Histidine is the residue that stands out at this site: several of its rings cluster between helices, near a pair of arginines and a strand that ends in acidic side chains. The target is the damage-inducible protein DinB from a Chloroflexota bacterium, possibly just one domain of it, and our binder is a nanobody. Every structure and binding effect here comes from a model's predictions, and none should be taken as an experimental finding.

Here is the target: MNDGLVDAFNHSAWATNLVLDTCRGLSDEQLSSAVTGTYGSIIATLRHIVSSEASYYRRLSGKDVSWHNDAIESADIATLTTHAEDMAGRWQRVLSTPFDAERTFIVPWDEGVERDVPAGVVLAQALHHAGEHRTQVCTTLTAIGVPPLELGVWEFAEATNRAPVRTTADG

And here is the starting nanobody: QVQLQESGGGLVQPGGSLRLSCAASGSTFDIDRMGWYRQAPGKQRELVAAISDLGSTKYADSVKGRFTISRDNAKNTVYLQMNSLKPEDTAVYYCTALDPFEGKTYWGQGTQVTVSS

Predicted starting complex, target first:
Amino acid sequence: MNDGLVDAFNHSAWATNLVLDTCRGLSDEQLSSAVTGTYGSIIATLRHIVSSEASYYRRLSGKDVSWHNDAIESADIATLTTHAEDMAGRWQRVLSTPFDAERTFIVPWDEGVERDVPAGVVLAQALHHAGEHRTQVCTTLTAIGVPPLELGVWEFAEATNRAPVRTTADG
Amino acid sequence: QVQLQESGGGLVQPGGSLRLSCAASGSTFDIDRMGWYRQAPGKQRELVAAISDLGSTKYADSVKGRFTISRDNAKNTVYLQMNSLKPEDTAVYYCTALDPFEGKTYWGQGTQVTVSS
Repeated sequence: MNDGLVDAFNHSAWATNLVLDTCRGLSDEQLSSAVTGTYGSIIATLRHIVSSEASYYRRLSGKDVSWHNDAIESADIATLTTHAEDMAGRWQRVLSTPFDAERTFIVPWDEGVERDVPAGVVLAQALHHAGEHRTQVCTTLTAIGVPPLELGVWEFAEATNRAPVRTTADG
Repeated sequence: QVQLQESGGGLVQPGGSLRLSCAASGSTFDIDRMGWYRQAPGKQRELVAAISDLGSTKYADSVKGRFTISRDNAKNTVYLQMNSLKPEDTAVYYCTALDPFEGKTYWGQGTQVTVSS
């Protein structure tokens, strides 16, 4: 049985890789571009996406990610691409086994309290977080004249043959 | 480790304005939400405002419409714009940063805001 979370995380990894690939061609000046209301510069936002991916994985899996340290704050696009590919593989391994979506984690919260957060909520947050920040990067890319990226799930399904063309039975 | 440095406190007349800043330094790559708490003499510490890395904000009812939180992620800095200040806003204001993945809340040392004639 296919787990719908596998498709969701595969799309997320694919979309992040496509943004990174597009940004590989940008100058340092372009990568430092930012639009008011977004997270920050393109490069800072990309670092944040990749760093946060590792953070969610570490919380859910309990496993270390050796490159996830202070060096991420100065990583270039090539390094971020390598890290994103590592995270894609790690997520596939985590999601290949059944998990207890109701297992909870203690998370510090506003008002100085702690909350019990279910694993399923952490997974949803990982997908939502990456998606919103990718949109912020795309907003800035548009502002600096880079053609629009097609990061949708339908585009992913087409590109990865997850939705192959139907062969007519009339023949 | 994350260190938080507040600035911008001081003495101001009722109806005045003040802008607080808080710069985060150190290993900031896992910080999710930043915010401001305050503690008036004889009172318990209370949340004033918080902002997530996605820009979502939360305010105490007592400051809605008067205070605005914002952040500049490139500088790892959070701001609190305080308008229409009242004597009841007099307190020590503390910056916070939340790292939900390491289970830590970081606190600044505080900056005094005093609203009086």

Numbering runs sequentially along each chain, without an antibody scheme. Mutations are always in the nanobody, and each step starts from the best design so far and is judged against it.

We begin with Gly26 to Leu in CDR1 and Leu54 to Gly in CDR2. Gly26 only grazes the target's Glu73, while Leu54 rests against its Glu132 and His133. Predicted binding is much weaker, and the model finds no reliable pose. Stripping away the leucine may uncover that helical patch, though the added bulk at 26 could also be responsible.

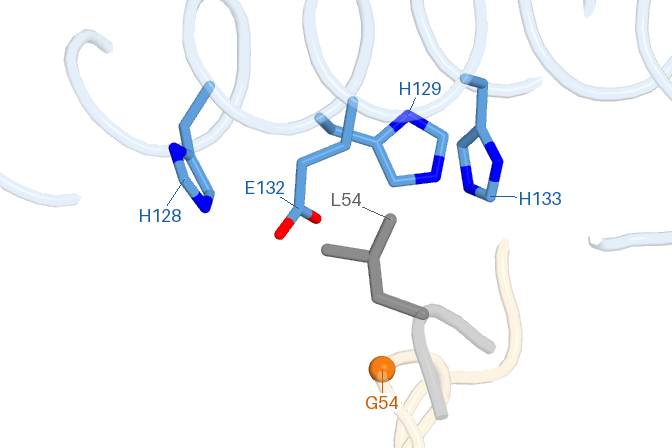
Leu54 to Gly near target His128, His129, Glu132 and His133, with the old side chain gray, the new one orange and target residues blue. Here and below, any dashes link polar atoms that lie close in one sampled model; the text follows the consensus of the predictions, so the two can differ.

Still on the starting design, we take Asp30 to Asn in CDR1 and Pro100 to Met in CDR3. Asp30 hydrogen-bonds to the target's Ser55 and forms a salt bridge with its Arg58; Pro100 offers a backbone hydrogen bond to its Arg59. Predicted affinity increases, and both mutations are carried forward. Asn30 gives up the salt bridge but hydrogen-bonds to target Ser51, Ser55 and His68. Met100 keeps the backbone bond and nestles among target Ser55, Tyr56, Arg59, Val107 and Pro108. An amide can both donate and accept hydrogen bonds, and a flexible methionine can fill space that proline cannot reach, so either may contribute.

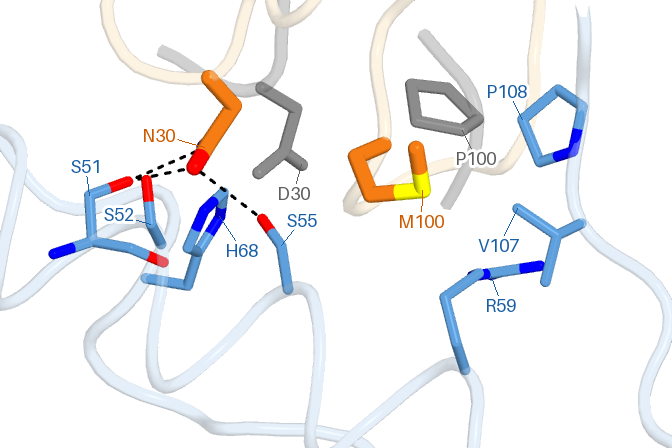
Pro100 to Met and Asp30 to Asn, with target Ser51, Ser55, Arg59, His68, Val107 and Pro108.

Next come Asp53 to Leu in CDR2, and Leu98 to Pro and Asp99 to Ser in CDR3. Asp53 hydrogen-bonds to the target's His48 and His129, Leu98 leans on its Pro108 and Trp109, and Asp99 hardly reaches Pro108. The combination is predicted to be very harmful, leaving no trustworthy complex. Leucine cannot hydrogen-bond to the histidines, and proline may distort CDR3.

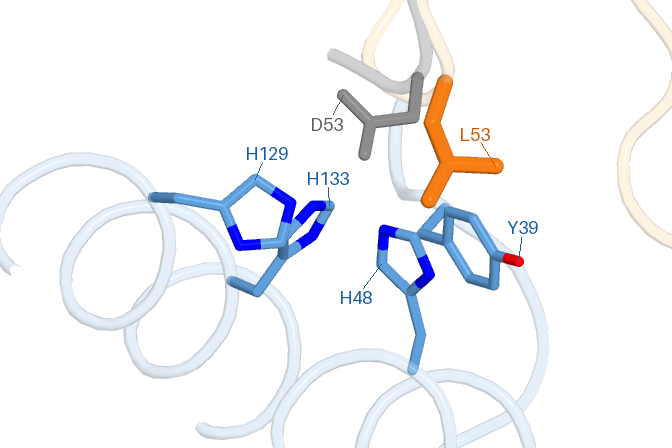
Asp53 to Leu, laid onto the earlier design's pose, with target Tyr39, His48, His129 and His133.

Now consider Arg33 to Tyr in CDR1, with Leu54 to Tyr. Arg33 makes a salt bridge to target Asp110, and Leu54 still covers target Glu132 and His133. Predicted affinity decreases sharply. With no dependable pose to inspect, we can only suspect the lost charge pairing, or a ring that fits poorly at 54.

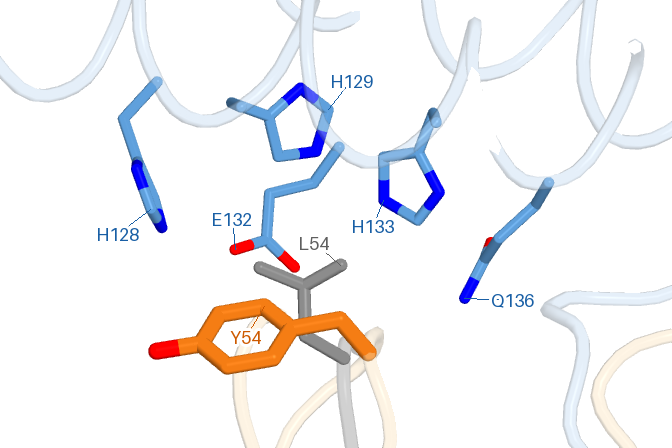
Leu54 to Tyr beside target His128, His129, Glu132, His133 and Gln136.

The following step stays within CDR3: Leu98 to Gly and Lys104 to Arg. Leu98 lies against the target's Pro108 and Trp109, whereas Lys104 just brushes Pro108. Predicted binding is weaker. Neither new residue holds a steady contact, the nanobody shifts, and its framework Tyr37 lets go of target Glu111. The leucine may be a nonpolar brace against this strand.

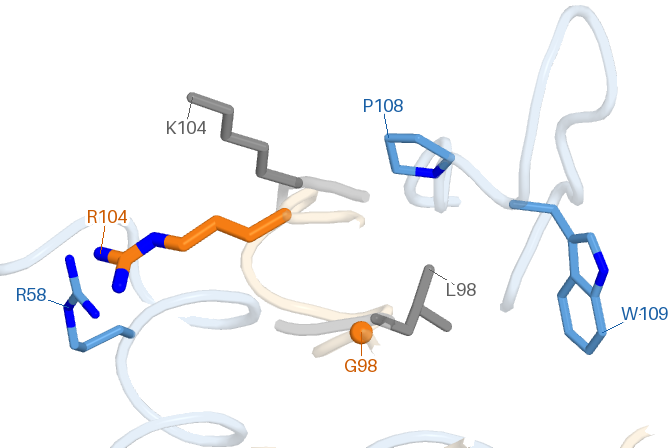
Leu98 to Gly and Lys104 to Arg, with target Arg58, Pro108 and Trp109.

What about Met100 to Phe and Glu102 to Asp? Met100 occupies the pocket between the target's Tyr56 and Val107, and Glu102, also in CDR3, is salt-bridged to target Arg58. Here predicted affinity falls a long way. Phe100 touches the same residues as methionine, but the shorter Asp102 loses the bridge, and the binder's Phe101 loses contact with target Val65. A rigid ring might unsettle the loop, though the contacts do not establish a cause.

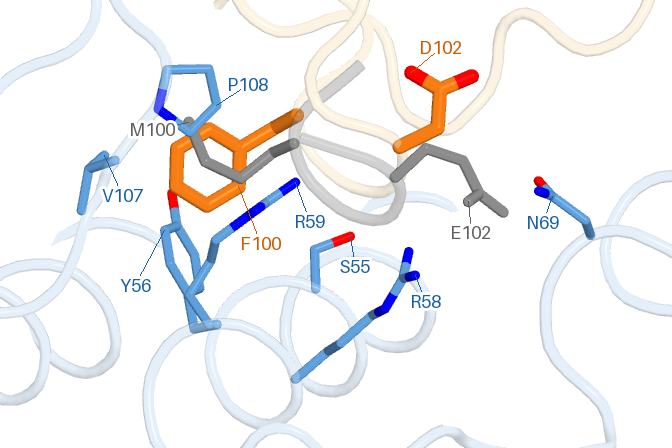
Met100 to Phe and Glu102 to Asp, with target Ser55, Tyr56, Arg58, Arg59, Val107 and Pro108.

Then we have Ala50 to Trp in CDR2, Leu54 to Ile and Leu98 to Ile. Ala50 scarcely meets target Asp110; the leucines sit on the target's Glu132 and His133, and its Pro108 and Trp109, respectively. These mutations are predicted to be strongly harmful. Trp50 gains nothing, Ile54 keeps only His133, and Ile98 merely skims the strand. The binder's Arg33 also loses its salt bridge. Isoleucine branches closer to the backbone, so shape may matter as much as hydrophobicity.

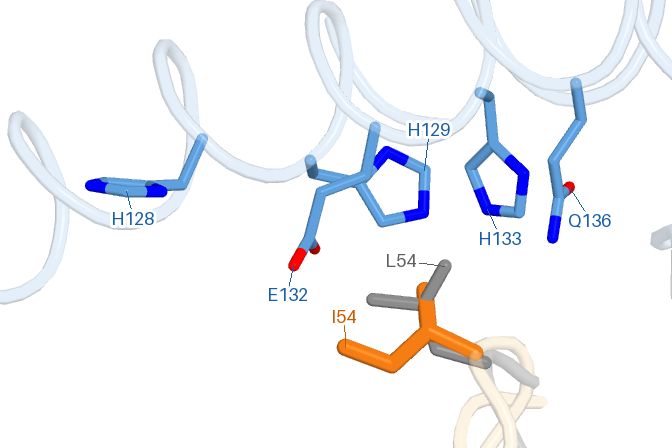
Leu54 to Ile near target His128, His129, Glu132, His133 and Gln136.

We move to Leu54 to Phe, Met100 to Phe and Phe101 to Ile. Leu54 and Met100 hold the helical patch and the pocket, while Phe101 spreads over target Ala54, Ser55, Arg58, Val65 and His68. The result is weaker predicted binding. Phe54 adds target His129 and Phe100 reaches target Val122, but Ile101 loses Ala54, Val65 and His68. That broad surface may prefer a flat ring.

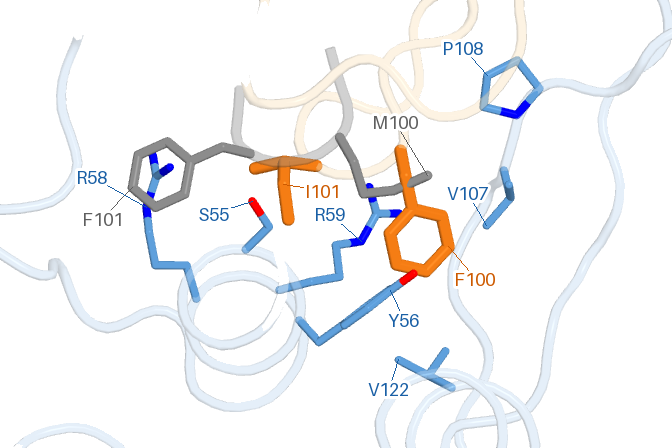
Phe101 to Ile and Met100 to Phe, with target Ser55, Tyr56, Arg58, Arg59, Val107, Pro108 and Val122.

Take Asp53 to Gln together with Met100 to Asn. The aspartate engages the target's His48 and His129, and the methionine its Tyr56, Val107 and their neighbours. Predicted binding is far weaker, and no convincing pose emerges. Glutamine is longer and uncharged, and asparagine is short and polar for a partly greasy pocket; either mismatch could be enough.

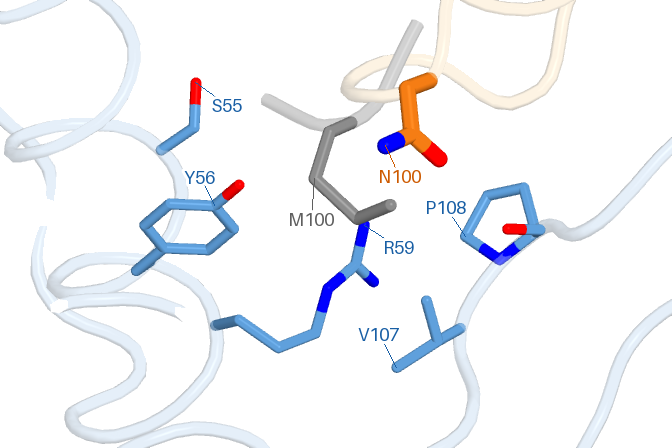
Met100 to Asn among target Ser55, Tyr56, Arg59, Val107 and Pro108.

Another CDR3 step pairs Asp99 to Ser with Gly103 to Leu. Both original residues lie at the fringe of target Pro108, with Gly103 also near target Arg59. Predicted affinity decreases greatly. Leu103 does pack against Arg59 and Pro108, but Ser99 makes no lasting contact, and the binder's Leu98 and Met100 lose target Trp109 and Ser55, respectively. Residues that hardly touch the target may still set the shape of the loop.

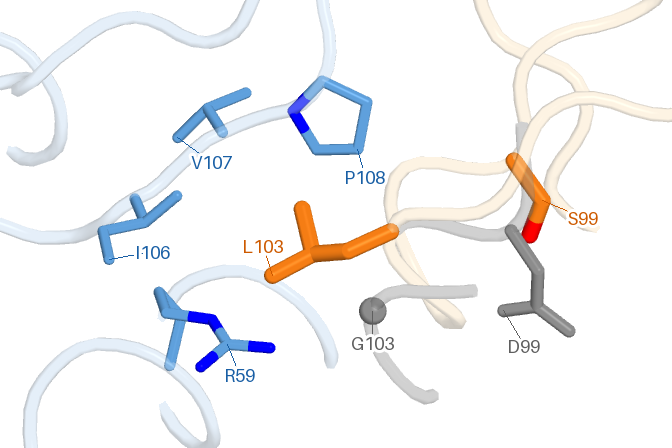
Gly103 to Leu and Asp99 to Ser, with target Arg59, Ile106, Val107 and Pro108.

Now we try Arg33 to Asn, Asp99 to Tyr and Gly103 to Ile. Arg33 pairs with target Asp110, and the other two have only glancing contacts around target Pro108. This set is predicted to be very harmful, and the model cannot place the nanobody with confidence. Charge loss and a crowded CDR3 are both plausible explanations.

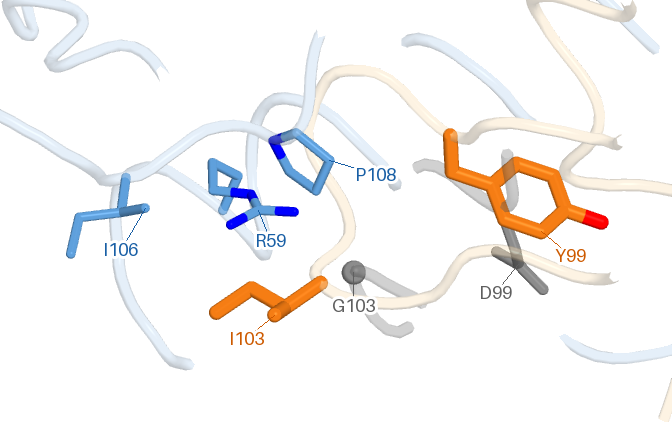
Gly103 to Ile and Asp99 to Tyr, with target Arg59, Ile106 and Pro108.

Next are Asp53 to Tyr and Met100 to Val, replacing the partner of target His48 and His129 and the side chain lying between target Tyr56 and Val107. We get much weaker predicted binding, again without a reliable pose. Tyrosine may be too large for the space by the histidines, and valine too short to span the pocket.

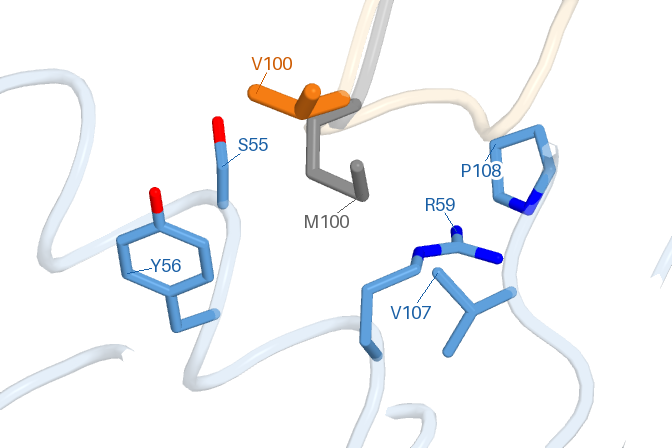
Met100 to Val, laid onto the earlier design's pose, with target Ser55, Tyr56, Arg59, Val107 and Pro108.

We turn to Ala50 to His and Glu102 to Lys. Ala50 is at the edge of target Asp110, and Glu102 pairs with target Arg58. Predicted affinity decreases. His50 remains marginal, while Lys102 loses the salt bridge and only grazes target Arg59. A positive charge is probably unwelcome beside two arginines.

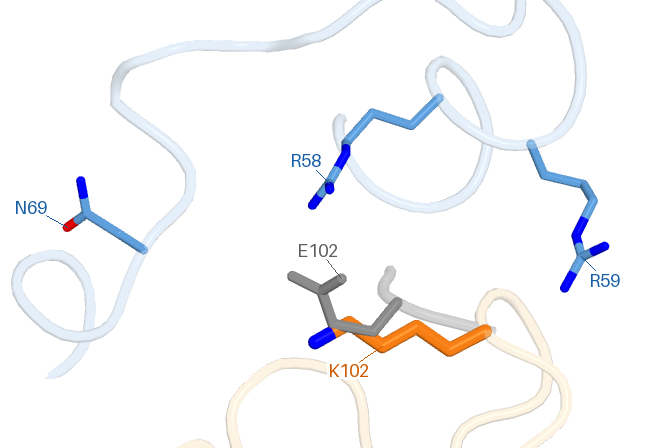
Glu102 to Lys near target Arg58, Arg59 and Asn69.

Then come Phe101 to Tyr and Thr105 to Leu, both in CDR3. Phe101 covers the target surface from Ala54 and Ser55 across to Val65 and His68; Thr105 has no stable partner. The pair is predicted to be helpful and joins the best design so far. Tyr101 retains most of the ring's packing and adds a hydrogen bond to the backbone of Val65, while Leu105 lightly touches target Trp109 and Gly112. The binder's Tyr37 gains a backbone partner in target Asp110, although Arg33 loses its salt bridge there. The new bonds may help, but the two mutations cannot be separated.

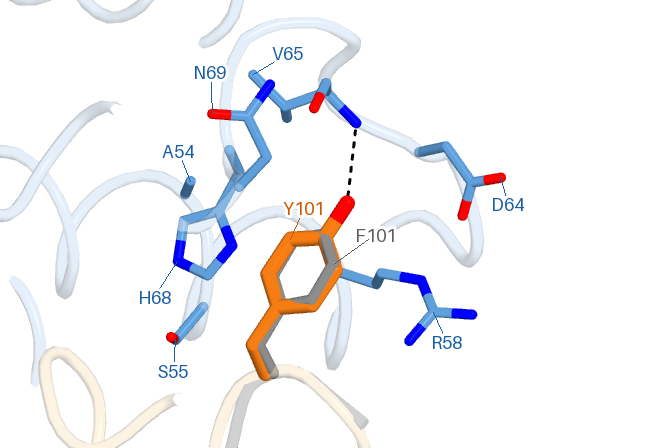
Phe101 to Tyr with target Ala54, Ser55, Arg58, Asp64, Val65, His68 and Asn69.

From there we make Thr28 to Ile in CDR1 and Tyr101 to Phe. Thr28 has a backbone hydrogen bond with target Glu73, and Tyr101 has its broad packing and its bond to target Val65. Predicted binding is much weaker. Ile28 barely reaches target Tyr39 and Glu73, and Phe101 packs only against target Ser55. Phenylalanine sat well here earlier, so a change in how the loops settle seems likelier than the missing hydroxyl alone.

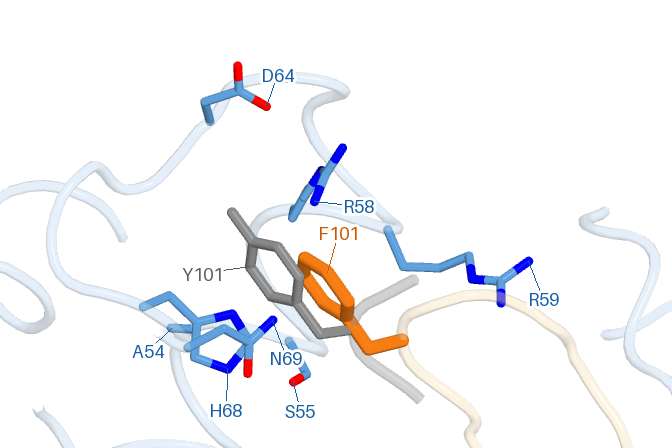
Tyr101 to Phe with target Ala54, Ser55, Arg58, Arg59, Asp64, His68 and Asn69.

Consider Phe29 to Asp in CDR1, with Met100 to Glu. Phe29 rests on the target's Ile72 and Glu73, and Met100 on its Ser55, Tyr56, Arg59 and Val107. A large decrease in predicted affinity follows, with no credible pose. Both mutations put charge where nonpolar side chains were packed, which is likely costly, and Asp29 would face an already acidic loop.

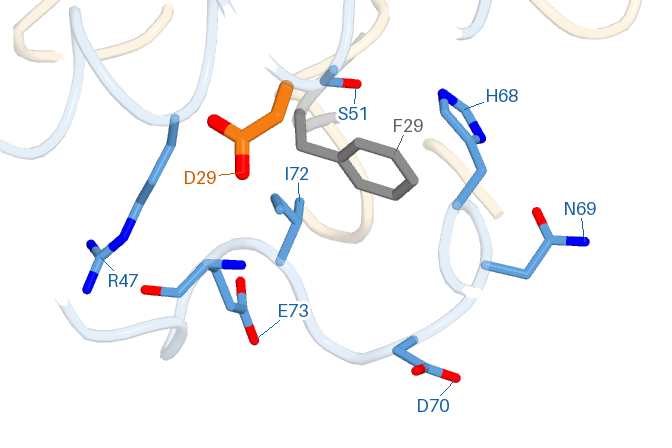
Phe29 to Asp near target Arg47, Ser51, His68, Asn69, Asp70, Ile72 and Glu73.

Now we combine Thr28 to Ile, Tyr101 to Phe and Glu102 to Asp. The outgoing residues bond to the target's Glu73, the backbone of its Val65 and its Arg58, respectively. Predicted binding is stronger, and all three are kept. Ile28 just brushes target Ile72, and Asp102 the two arginines. Phe101, however, covers target Ala54, Ser55, Arg58, Asp64, Val65 and His68, and the binder's Phe29 gains target Ser51, Ala54 and Trp67. Only Asp102 distinguishes this from the variant two steps ago, so it makes the difference in this setting. Its own contacts do not explain why; perhaps it lets both rings settle. Alongside Phe100 it was part of a large predicted loss, so context appears to matter.

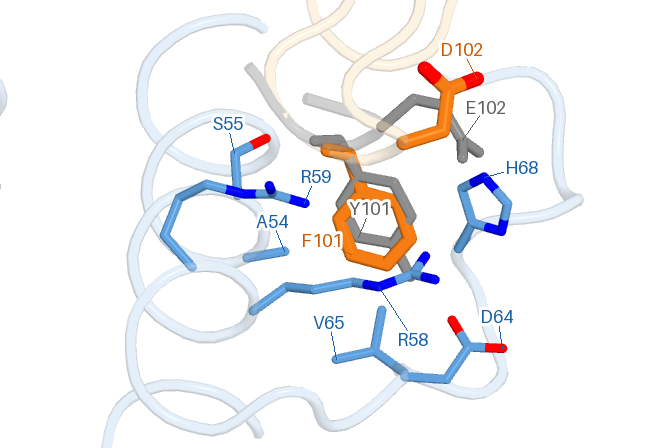
Tyr101 to Phe and Glu102 to Asp, with target Ala54, Ser55, Arg58, Arg59, Asp64, Val65 and His68.

We go on to Asp32 to Leu in CDR1, Phe101 to Leu and Gly103 to Met. Asp32 hardly touches target Tyr56, Phe101 has the wide footprint just described, and Gly103 skirts target Arg59 and Pro108. Predicted affinity decreases steeply. Leu32 remains peripheral and Met103 packs against target Arg59, Val107 and Pro108, but Leu101 retains only target Ser55, Arg58 and His68. The binder's Phe29 also loses its new contacts, which suggests that the two rings may support each other.

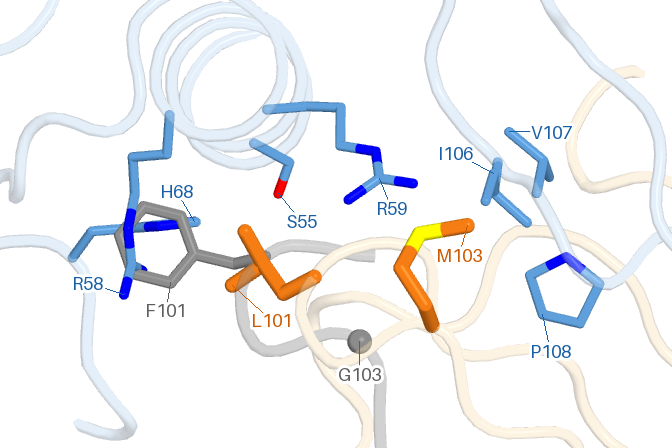
Phe101 to Leu and Gly103 to Met, with target Ser55, Arg58, Arg59, His68, Val107 and Pro108.

The best design overall therefore carries Thr28 to Ile, Asp30 to Asn, Pro100 to Met, Glu102 to Asp and Thr105 to Leu. Its interface is modelled with confidence, and its predicted binding is much stronger than at the start.

Here is its sequence: QVQLQESGGGLVQPGGSLRLSCAASGSIFNIDRMGWYRQAPGKQRELVAAISDLGSTKYADSVKGRFTISRDNAKNTVYLQMNSLKPEDTAVYYCTALDMFDGKLYWGQGTQVTVSS

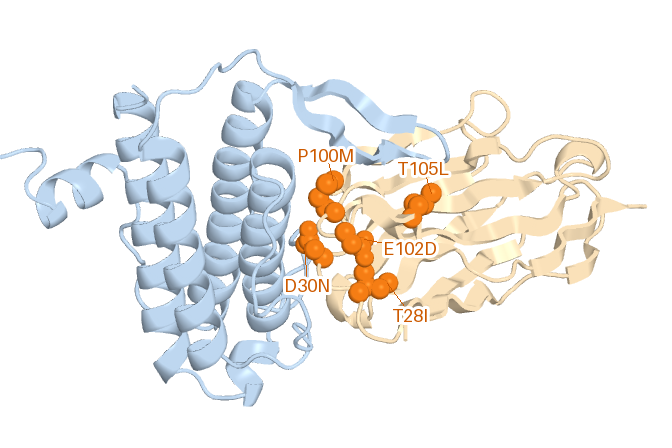
The whole final complex, with the target pale blue, the binder pale orange and side chains that differ from the start as orange spheres.

So what does this target want? Since mutations always came in groups, these preferences are inferences. Around the target's Ser51 to Arg59 helix, the predictions favor aromatic rings at binder positions 29 and 101, an amide at 30 to meet the serines, and a flexible methionine at 100 reaching toward target Val107 and Pro108. At the target's histidines, they favor a short acid at binder 53 and leucine at 54. Along the target's strand, they favor leucine at binder 98, with the binder's Arg33, Arg45 and Lys58 answering target Asp110 and Glu111. Binder 102 fares best as an acid, with the preferred length depending on its neighbours.

The predictions disfavor charge at binder 29 or 100, aliphatic replacements at 101, lysine beside the target's arginines, and added bulk at binder 50 or 103. A new contact is worth little in these models if the established ones are lost along the way.